# Mutating a minibinder against Idiomarina adenine phosphoribosyltransferase

The target was adenine phosphoribosyltransferase from Idiomarina, a purine salvage enzyme that converts adenine to AMP.

Target sequence: MDLITTIRNSIRAIPDYPKPGIIFRDISPLLQSARAFQATIEAFAQRYEALGIDQVAAVEARGFIFGAALAQRLGCGLTLLRKPGKLPGPVVKESYALEYGEDALELQECAFKEPQRVVLMDDLLATGGTVAAAAKLLSRTKAELIEAAFVITLDDLPGEQKLRELGITCYTLCRF

Starting binder, 78 residues: GDFDEESFSEILEFLREYDDEYQGMIYRELKRDIKEHLESKGASPEKIERILQEFREIFGNKDSPERLSRLFEYIRNQ

Predicted structure:
């Protein structure tokens, strides 16, 4: 069984959660399965191991899970992108509008002081606001964003189109 | 669907635990449901826009269950 089929079979669909009309894509069975979790990281590694990646930039909080495992598998560094107030020391901050408000992401000022090749990692791409903000934040550093990577993309939501319009290439393991 | 106060309270509690990717997905779904309901009741485009703007404010606040309850009661009684 190939890696993507193993991964896809480990993502549980919970219909009508949290409300009717939504299918929640639950990654807990993926994380709890050694086989599925290893397949997930191997699928990303097969994509990135020959691309000279220096850092995985992971988005809080579920991006940390996959980002840490991928960085370890690739033998590269891990950089954290967090909500305001979570990182110690001086930070660079990017505020962004949501359809219903605003939010922000931060990274430490000491990150990316030299040119580095970066993969941006999160678990899910749906509306794309957080990842677009993460990419904007990275663009204010010496990081070269190679690609944004996701375990899941929801095809009927605008996230992938939003990133495409920003010139950001996406790689996704499972589409729903 | 229906604008049941219990369902909305459960959604708001869920949203407090999840990031803005899930929040955005749910916001869009609820916005569509509100608009379709009001159109089915013959509301004017101006009235629909005003109600959707109030929904946007309430959704972004997340800590106003009383405002949410009043908005849903108003929508339901249209």
């Amino acid at each position: 069984m190939d890696l993507i089929t193993t991964i896809r079979n480990s993502i549980r669909a919970i219909p009508d959660y949290p409300k009717p009309g939504i299918i929640f894509r639950d990654i807990s069975p993926l994380l709890q399965s050694a086989r599925a979790f290893q397949a997930t990281i191997e699928a990303f590694a097969q994509r990135y191991e020959a691309l000279g990646i220096d850092q995985v930039a992971a988005v809080e909080a579920r991006g940390f899970i996959f980002g840490a495992a991928l960085a370890q598998r690739l033998g590269c560094g891990l950089t954290l992108l967090r909500k305001p107030g979570k990182l110690p020391g001086p930070v660079v901050k990017e505020s962004y509008a949501l359809e219903y408000g605003e939010d922000a992401l931060e990274l430490q000022e000491c990150a990316f002081k030299e040119p580095q090749r970066v993969v941006l990692m999160d678990d899910l791409l749906a509306t794309g606001g957080t990842v677009a903000a993460a990419a904007k934040l990275l663009s204010r550093t010496k990081a070269e964003l190679i690609e944004a990577a996701f375990v899941i993309t929801l095809d009927d939501l605008p996230g992938e189109q939003k990133l495409r319009e920003l010139g950001i290439t996406c790689y996704t393991l499972c589409r729903f | 669907g229906d604008f049941d106060e219990e369902s909305f309270s459960e959604i708001l509690e869920f949203l407090r635990e999840y990031d803005d990717e899930y929040q955005g997905m749910i916001y869009r779904e609820l916005k569509r449901d509100i608009k379709e309901h009001l159109e089915s009741k013959g509301a004017s485009p101006e009235k629909i826009e005003r109600i959707l703007q109030e929904f946007r404010e309430i959704f972004g606040n997340k800590d106003s269950p009383e405002r949410l309850s009043r908005l849903f009661e108003y929508i339901r009684n249209q």

The site on the target comprised a stretch from Asp16 to Phe24, a loop carrying Glu99 and Tyr100, and the segment from Asp122 to Thr130, with Arg62, Lys83 and Leu157 nearby. All structures and binding outcomes here were computational estimates, and none was measured.

## Mutant 1: Y27F+L30A+R56F

In the starting binder, Tyr27 and Arg56 lay against target Glu99 and Tyr100, with Arg56 hydrogen bonding to the Glu99 backbone. Binder Leu30 touched target Lys19. Predicted binding was reduced, and the starting design was kept. The mutant could not be placed reliably on the target, so no contacts were available to explain the loss.

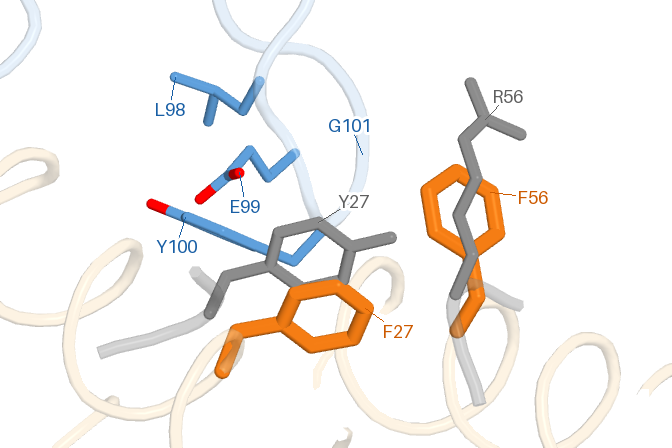
R56F and Y27F beside target Glu99 and Tyr100, with old side chains gray, new ones orange and target residues blue. Here and below, any dashes link polar atoms that lie close in one sampled model; the discussion ignores those that don't recur across predictions.

## Mutant 2: R56K

Binder Arg56, the partner of the target Glu99 backbone, alone became lysine. Predicted binding was essentially unchanged, and arginine stayed. Lysine still met target Tyr100 but lost contact with Glu99, suggesting that the backbone hydrogen bond was dispensable.

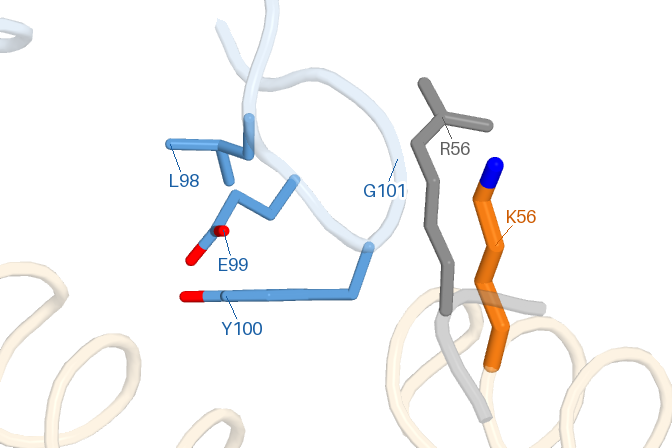
R56K near target Glu99 and Tyr100.

## Mutant 3: D20W+Y22K+Y27N

Binder Asp20 had formed a salt bridge with target Lys83 and hydrogen bonds with Tyr96 and Thr130. Binder Tyr22 had rested on target Phe24 and Leu124, and binder Tyr27 on target Glu99 and Tyr100. The predicted effect was negative, and the set was dropped. No dependable binding arrangement emerged. Crowding by tryptophan and lost aromatic packing were both plausible causes.

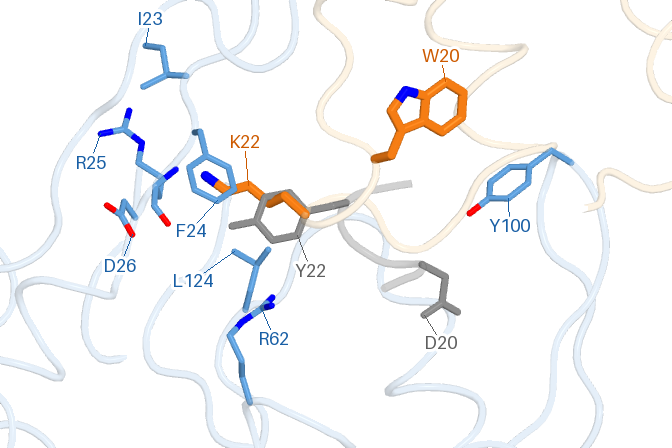
D20W and Y22K, overlaid on the earlier design's pose, near target Phe24, Arg62, Tyr100 and Leu124.

## Mutant 4: L15R+Q23N

Binder Leu15 had no consistent target contact, while Gln23 hydrogen bonded to target Tyr100. The pair improved predicted binding and became the running best. Arg15 also lacked a steady partner, and Asn23 only grazed target Tyr100. Nearby, binder Tyr22 gained packing against target Arg62 and a hydrogen bond to Asp123, while binder Asp20 lost its bond to target Thr130. The benefit may therefore have been indirect, and neither mutation could be credited alone.

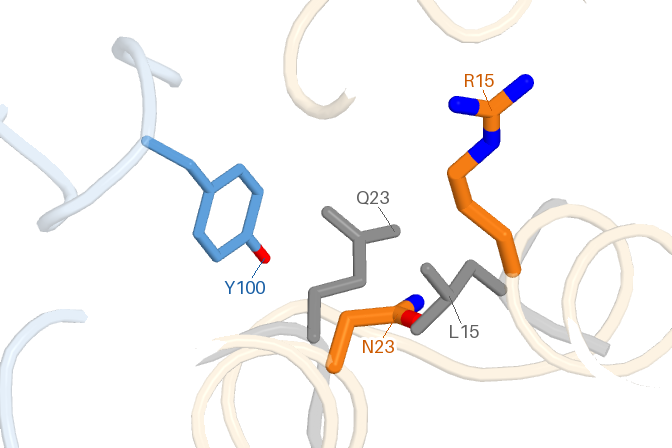
Q23N and L15R, shown with target Tyr100.

## Mutant 5: F14L+D20N+R56L

Binder Phe14 had nestled among target Tyr17, Pro18 and Phe24. Binder Asp20 paired with target Lys83 close to the like-charged Asp103, and binder Arg56 held target Glu99 and Tyr100. Predicted binding fell, leaving the running best in place. Leu14 reached only target Pro18, and Leu56 only target Tyr100. Asn20 lost the salt bridge but hydrogen bonded to target Tyr96, Tyr100 and Asp103. Thinner packing may have outweighed the new polar contacts.

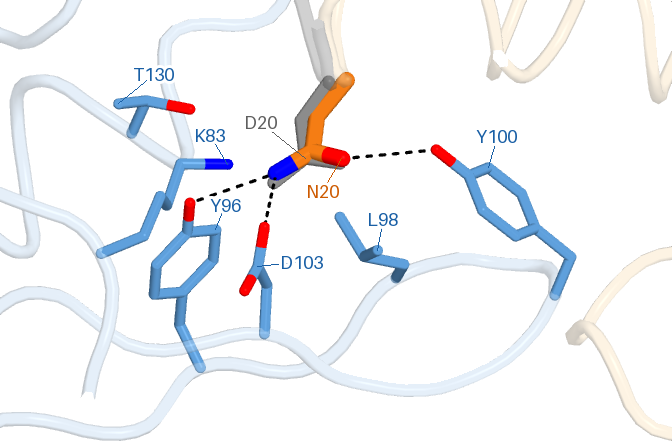
D20N among target Lys83, Tyr96, Tyr100 and Asp103.

## Mutant 6: I26V

Binder Ile26, which sat against target Pro18 and Ile22, was shortened by one carbon. The predicted effect was positive, and valine was carried forward. It kept the same partners, while binder Glu29 gained contact with target Gly21. The smaller side chain perhaps let the helix settle closer to this loop.

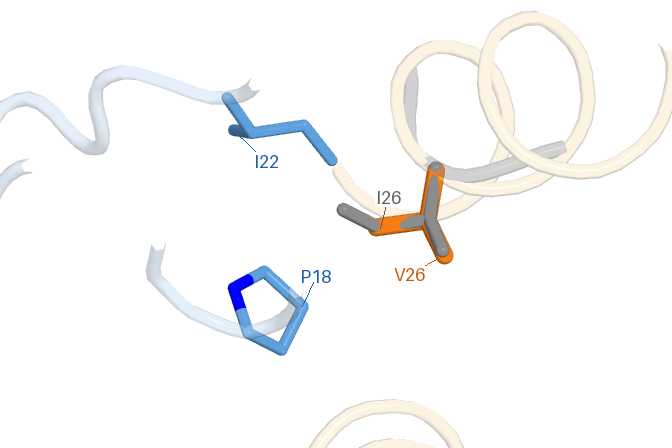
I26V against target Pro18 and Ile22.

## Mutant 7: D2P+E10R+E29S

Of these binder residues, Asp2 had no stable partner, Glu10 touched target Tyr17 and Pro18, and Glu29 touched target Lys19, Gly21 and Ile22. Predicted binding improved, and all three mutations were retained. Arg10 preserved the packing and added a hydrogen bond to the target Asp16 backbone. Ser29 hydrogen bonded to target Lys19, and Pro2 brushed target Pro20. The new bonds may have helped secure this loop, although their contributions were not separated.

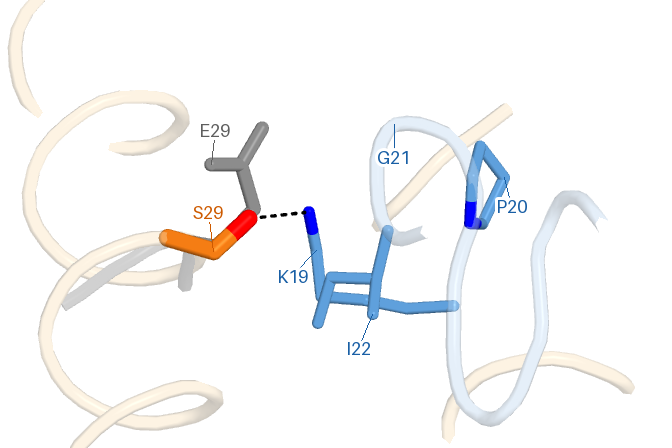
E29S beside target Lys19, Pro20, Gly21 and Ile22.

## Mutant 8: G24E

Binder Gly24 made only glancing contact with target Glu99, Tyr100 and Thr127. Glutamate left predicted binding about the same and was not adopted here. It packed against target Leu98, Tyr100 and Thr127, hydrogen bonding to Thr127 and the Glu99 backbone. Repulsion from Glu99, or loss of the bond between binder Arg10 and target Asp16, may have offset those gains.

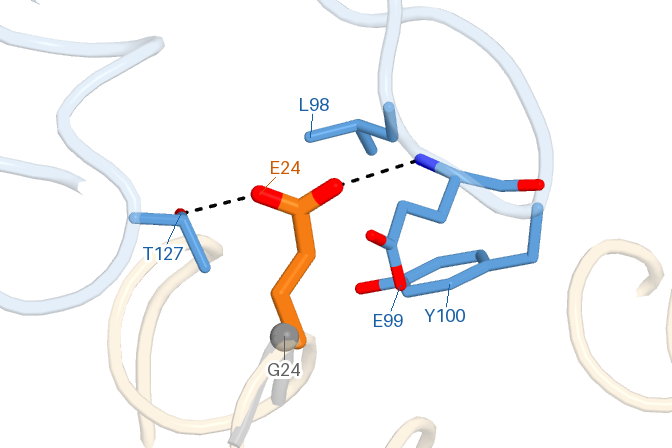
G24E among target Leu98, Glu99, Tyr100 and Thr127.

## Mutant 9: D19G+E21Y

Binder Asp19 had formed a salt bridge with target Arg62, and binder Glu21 had hydrogen bonded along the target backbone from Ala126 to Thr130. Predicted binding was sharply reduced, and the pair was discarded. Gly19 scarcely reached target Arg62, while Tyr21 traded the backbone bonds for packing on target Ala126, Leu154 and Leu157. Backbone amides at the start of a helix suit an anion, so this target segment probably favored a carboxylate over an aromatic ring.

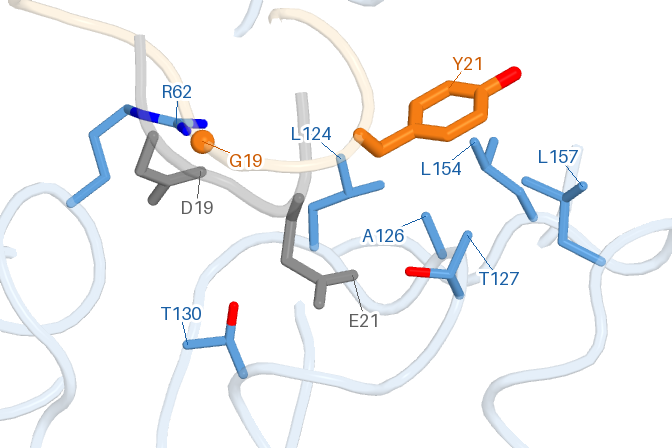
E21Y and D19G near target Arg62, Ala126, Leu154 and Leu157.

## Mutant 10: S7T+D20S+G24E

Binder Ser7 had skimmed target Pro18 and Pro20, and binder Gly24 still offered little contact. Binder Asp20 bridged to target Lys83 beside the acidic Asp103. The predicted effect was positive, giving a new running best. Thr7 met target Lys19, Ser20 hydrogen bonded to target Tyr96, Asp103 and Thr130, and Glu24 repeated its earlier contacts. Because G24E alone had been neutral, the gain likely required at least one of the other mutations. Replacing repulsion from target Asp103 with a hydrogen bond was one plausible contribution.

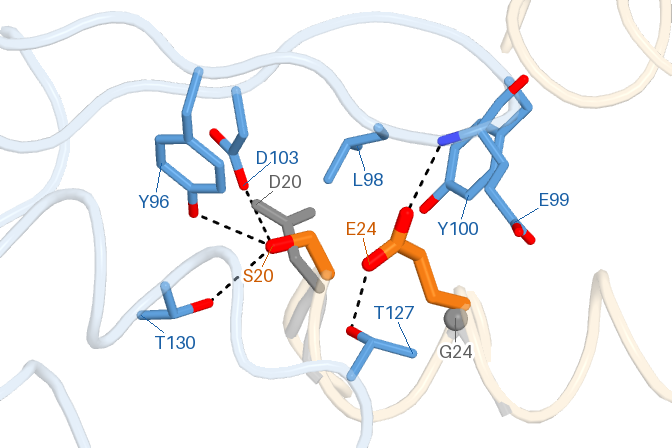
D20S and G24E near target Tyr96, Tyr100, Asp103, Thr127 and Thr130.

## Mutant 11: D19G+M25I+R56K

In the binder, Asp19 now lay near the like-charged target Asp122 without its salt bridge. Met25 touched target Ile22 and Leu157, and Arg56 still bonded to the target Glu99 backbone. Predicted binding held level, so the running best stood. Ile25 added contact with target Ala126 and Leu154, Lys56 kept only target Tyr100, and Gly19 made little contact. Tolerance of D19G here pointed toward E21Y as the main problem in mutant 9, though the backgrounds differed.

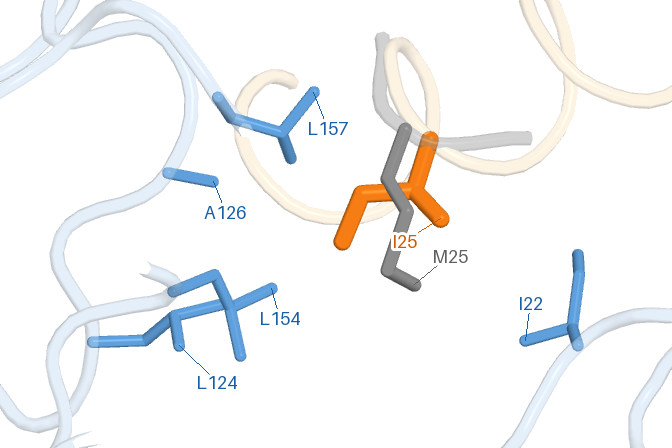
M25I among target Ile22, Ala126, Leu154 and Leu157.

## Mutant 12: F14L+R56V

Binder Phe14 had spanned target Tyr17, Pro18 and Phe24, while binder Arg56 engaged target Glu99 and Tyr100. The predicted effect was strongly negative, and neither mutation was kept. Leu14 again lost its aromatic partners, and Val56 touched only target Tyr100. Since lysine had given up the same backbone bond harmlessly, loss of the Phe14 ring was a likely cause. A cost from a short hydrophobic residue at position 56 remained possible.

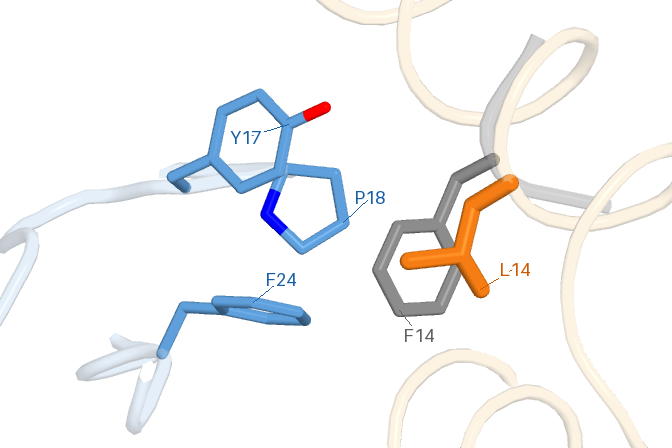
F14L against target Tyr17, Pro18 and Phe24.

## Mutant 13: E21A+Y22K

Binder Glu21 had gripped the backbone around target Thr127. Binder Tyr22 had lain on target Phe24 and Leu124 while hydrogen bonding to Arg62 and Asp123. This pair reduced predicted binding and was set aside. Ala21 lost the backbone bonds. Lys22 formed a salt bridge with target Asp123 but brought positive charge close to Arg62. The new ion pair apparently could not compensate for the lost bonds and added repulsion.

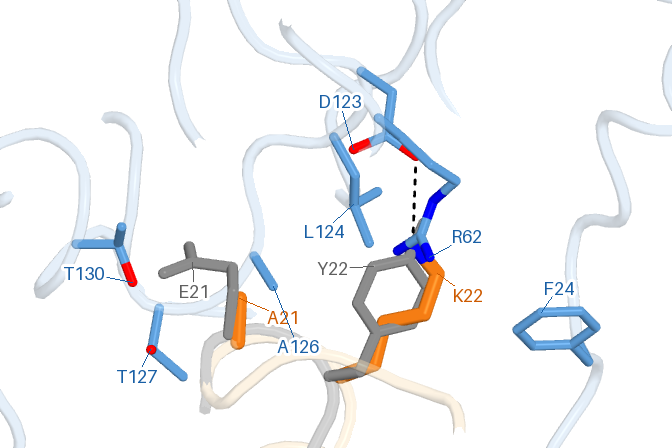
Y22K and E21A near target Phe24, Arg62, Asp123 and Ala126.

## Mutant 14: Y18E+S29N+F59I

In the binder, Tyr18 had leaned on target Phe24 and Arg62, Ser29 on target Lys19 and Ile22, and Phe59 on target Tyr100. Predicted binding dropped steeply, and the running best was retained. Glu18 formed a salt bridge with target Arg62 but left Phe24. Asn29 kept the hydrogen bond to target Lys19, and Ile59 still met target Tyr100. Binder Ser20 and Tyr22 lost hydrogen bonds to target Tyr96 and Arg62, respectively. Removing aromatic bulk may have unsettled the interface, but no single cause was isolated.

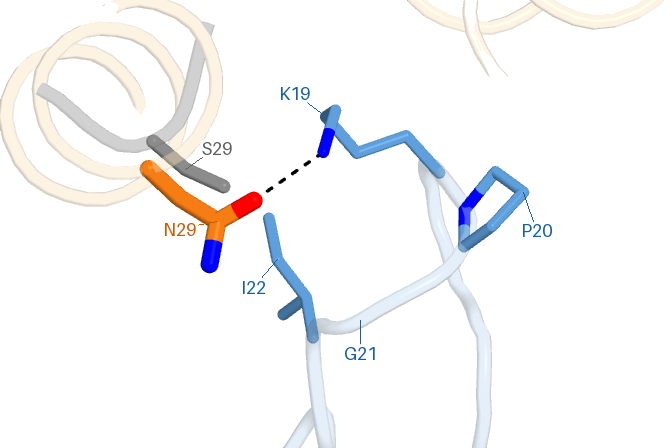
S29N beside target Lys19 and Ile22.

## Mutant 15: R56K

Binder Arg56, still contacting target Tyr100 and the Glu99 backbone, again became lysine. There was no appreciable change in predicted binding, and arginine remained. Lysine retained only the target Tyr100 contact, again implying that the backbone bond added little.

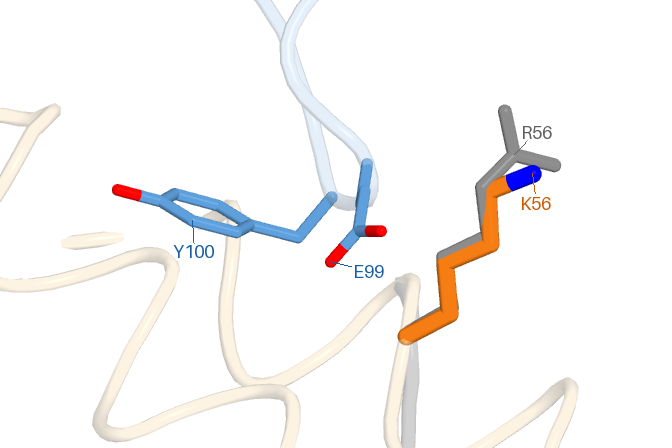
R56K beside target Glu99 and Tyr100.

## The resulting design and what the predictions favored

Mutant 10 was the best overall, with predicted binding greatly improved over the start. It carried D2P+S7T+E10R+L15R+D20S+Q23N+G24E+I26V+E29S.

Final sequence: GPFDEETFSRILEFRREYDSEYNEMVYRSLKRDIKEHLESKGASPEKIERILQEFREIFGNKDSPERLSRLFEYIRNQ

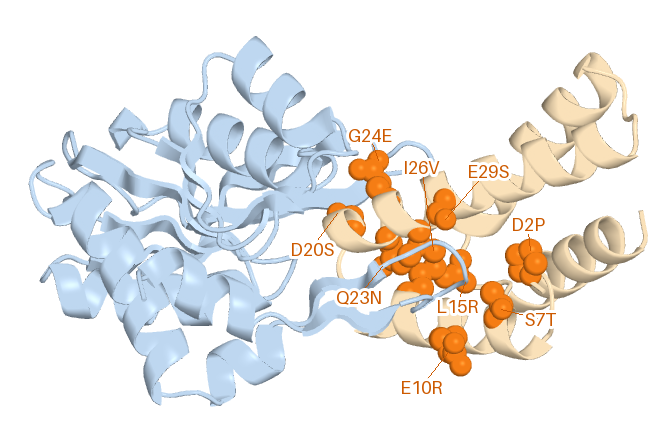
The final complex, with the target pale blue, the binder pale orange and side chains that differ from the start as orange spheres.

The predictions favored a binder with a carboxylate at position 21, facing the target backbone from Ala126 to Thr130. They also favored aromatic residues at binder positions 14, 18 and 22 around target Phe24, and at 27 and 59 against target Tyr100. Small polar side chains suited binder positions 20 and 29, facing target Asp103 and Lys19. These preferences were inferred from combined mutations. Single mutations showed that valine was preferred to isoleucine at 26, glutamate was tolerated at 24, and lysine matched arginine at 56.

The predictions argued against removing the binder's Glu21 carboxylate, shrinking Phe14, or placing a hydrophobic residue at 56, although each was tested only alongside other changes. They also discouraged exchanging an interface aromatic for a charged side chain, even when it made a new salt bridge.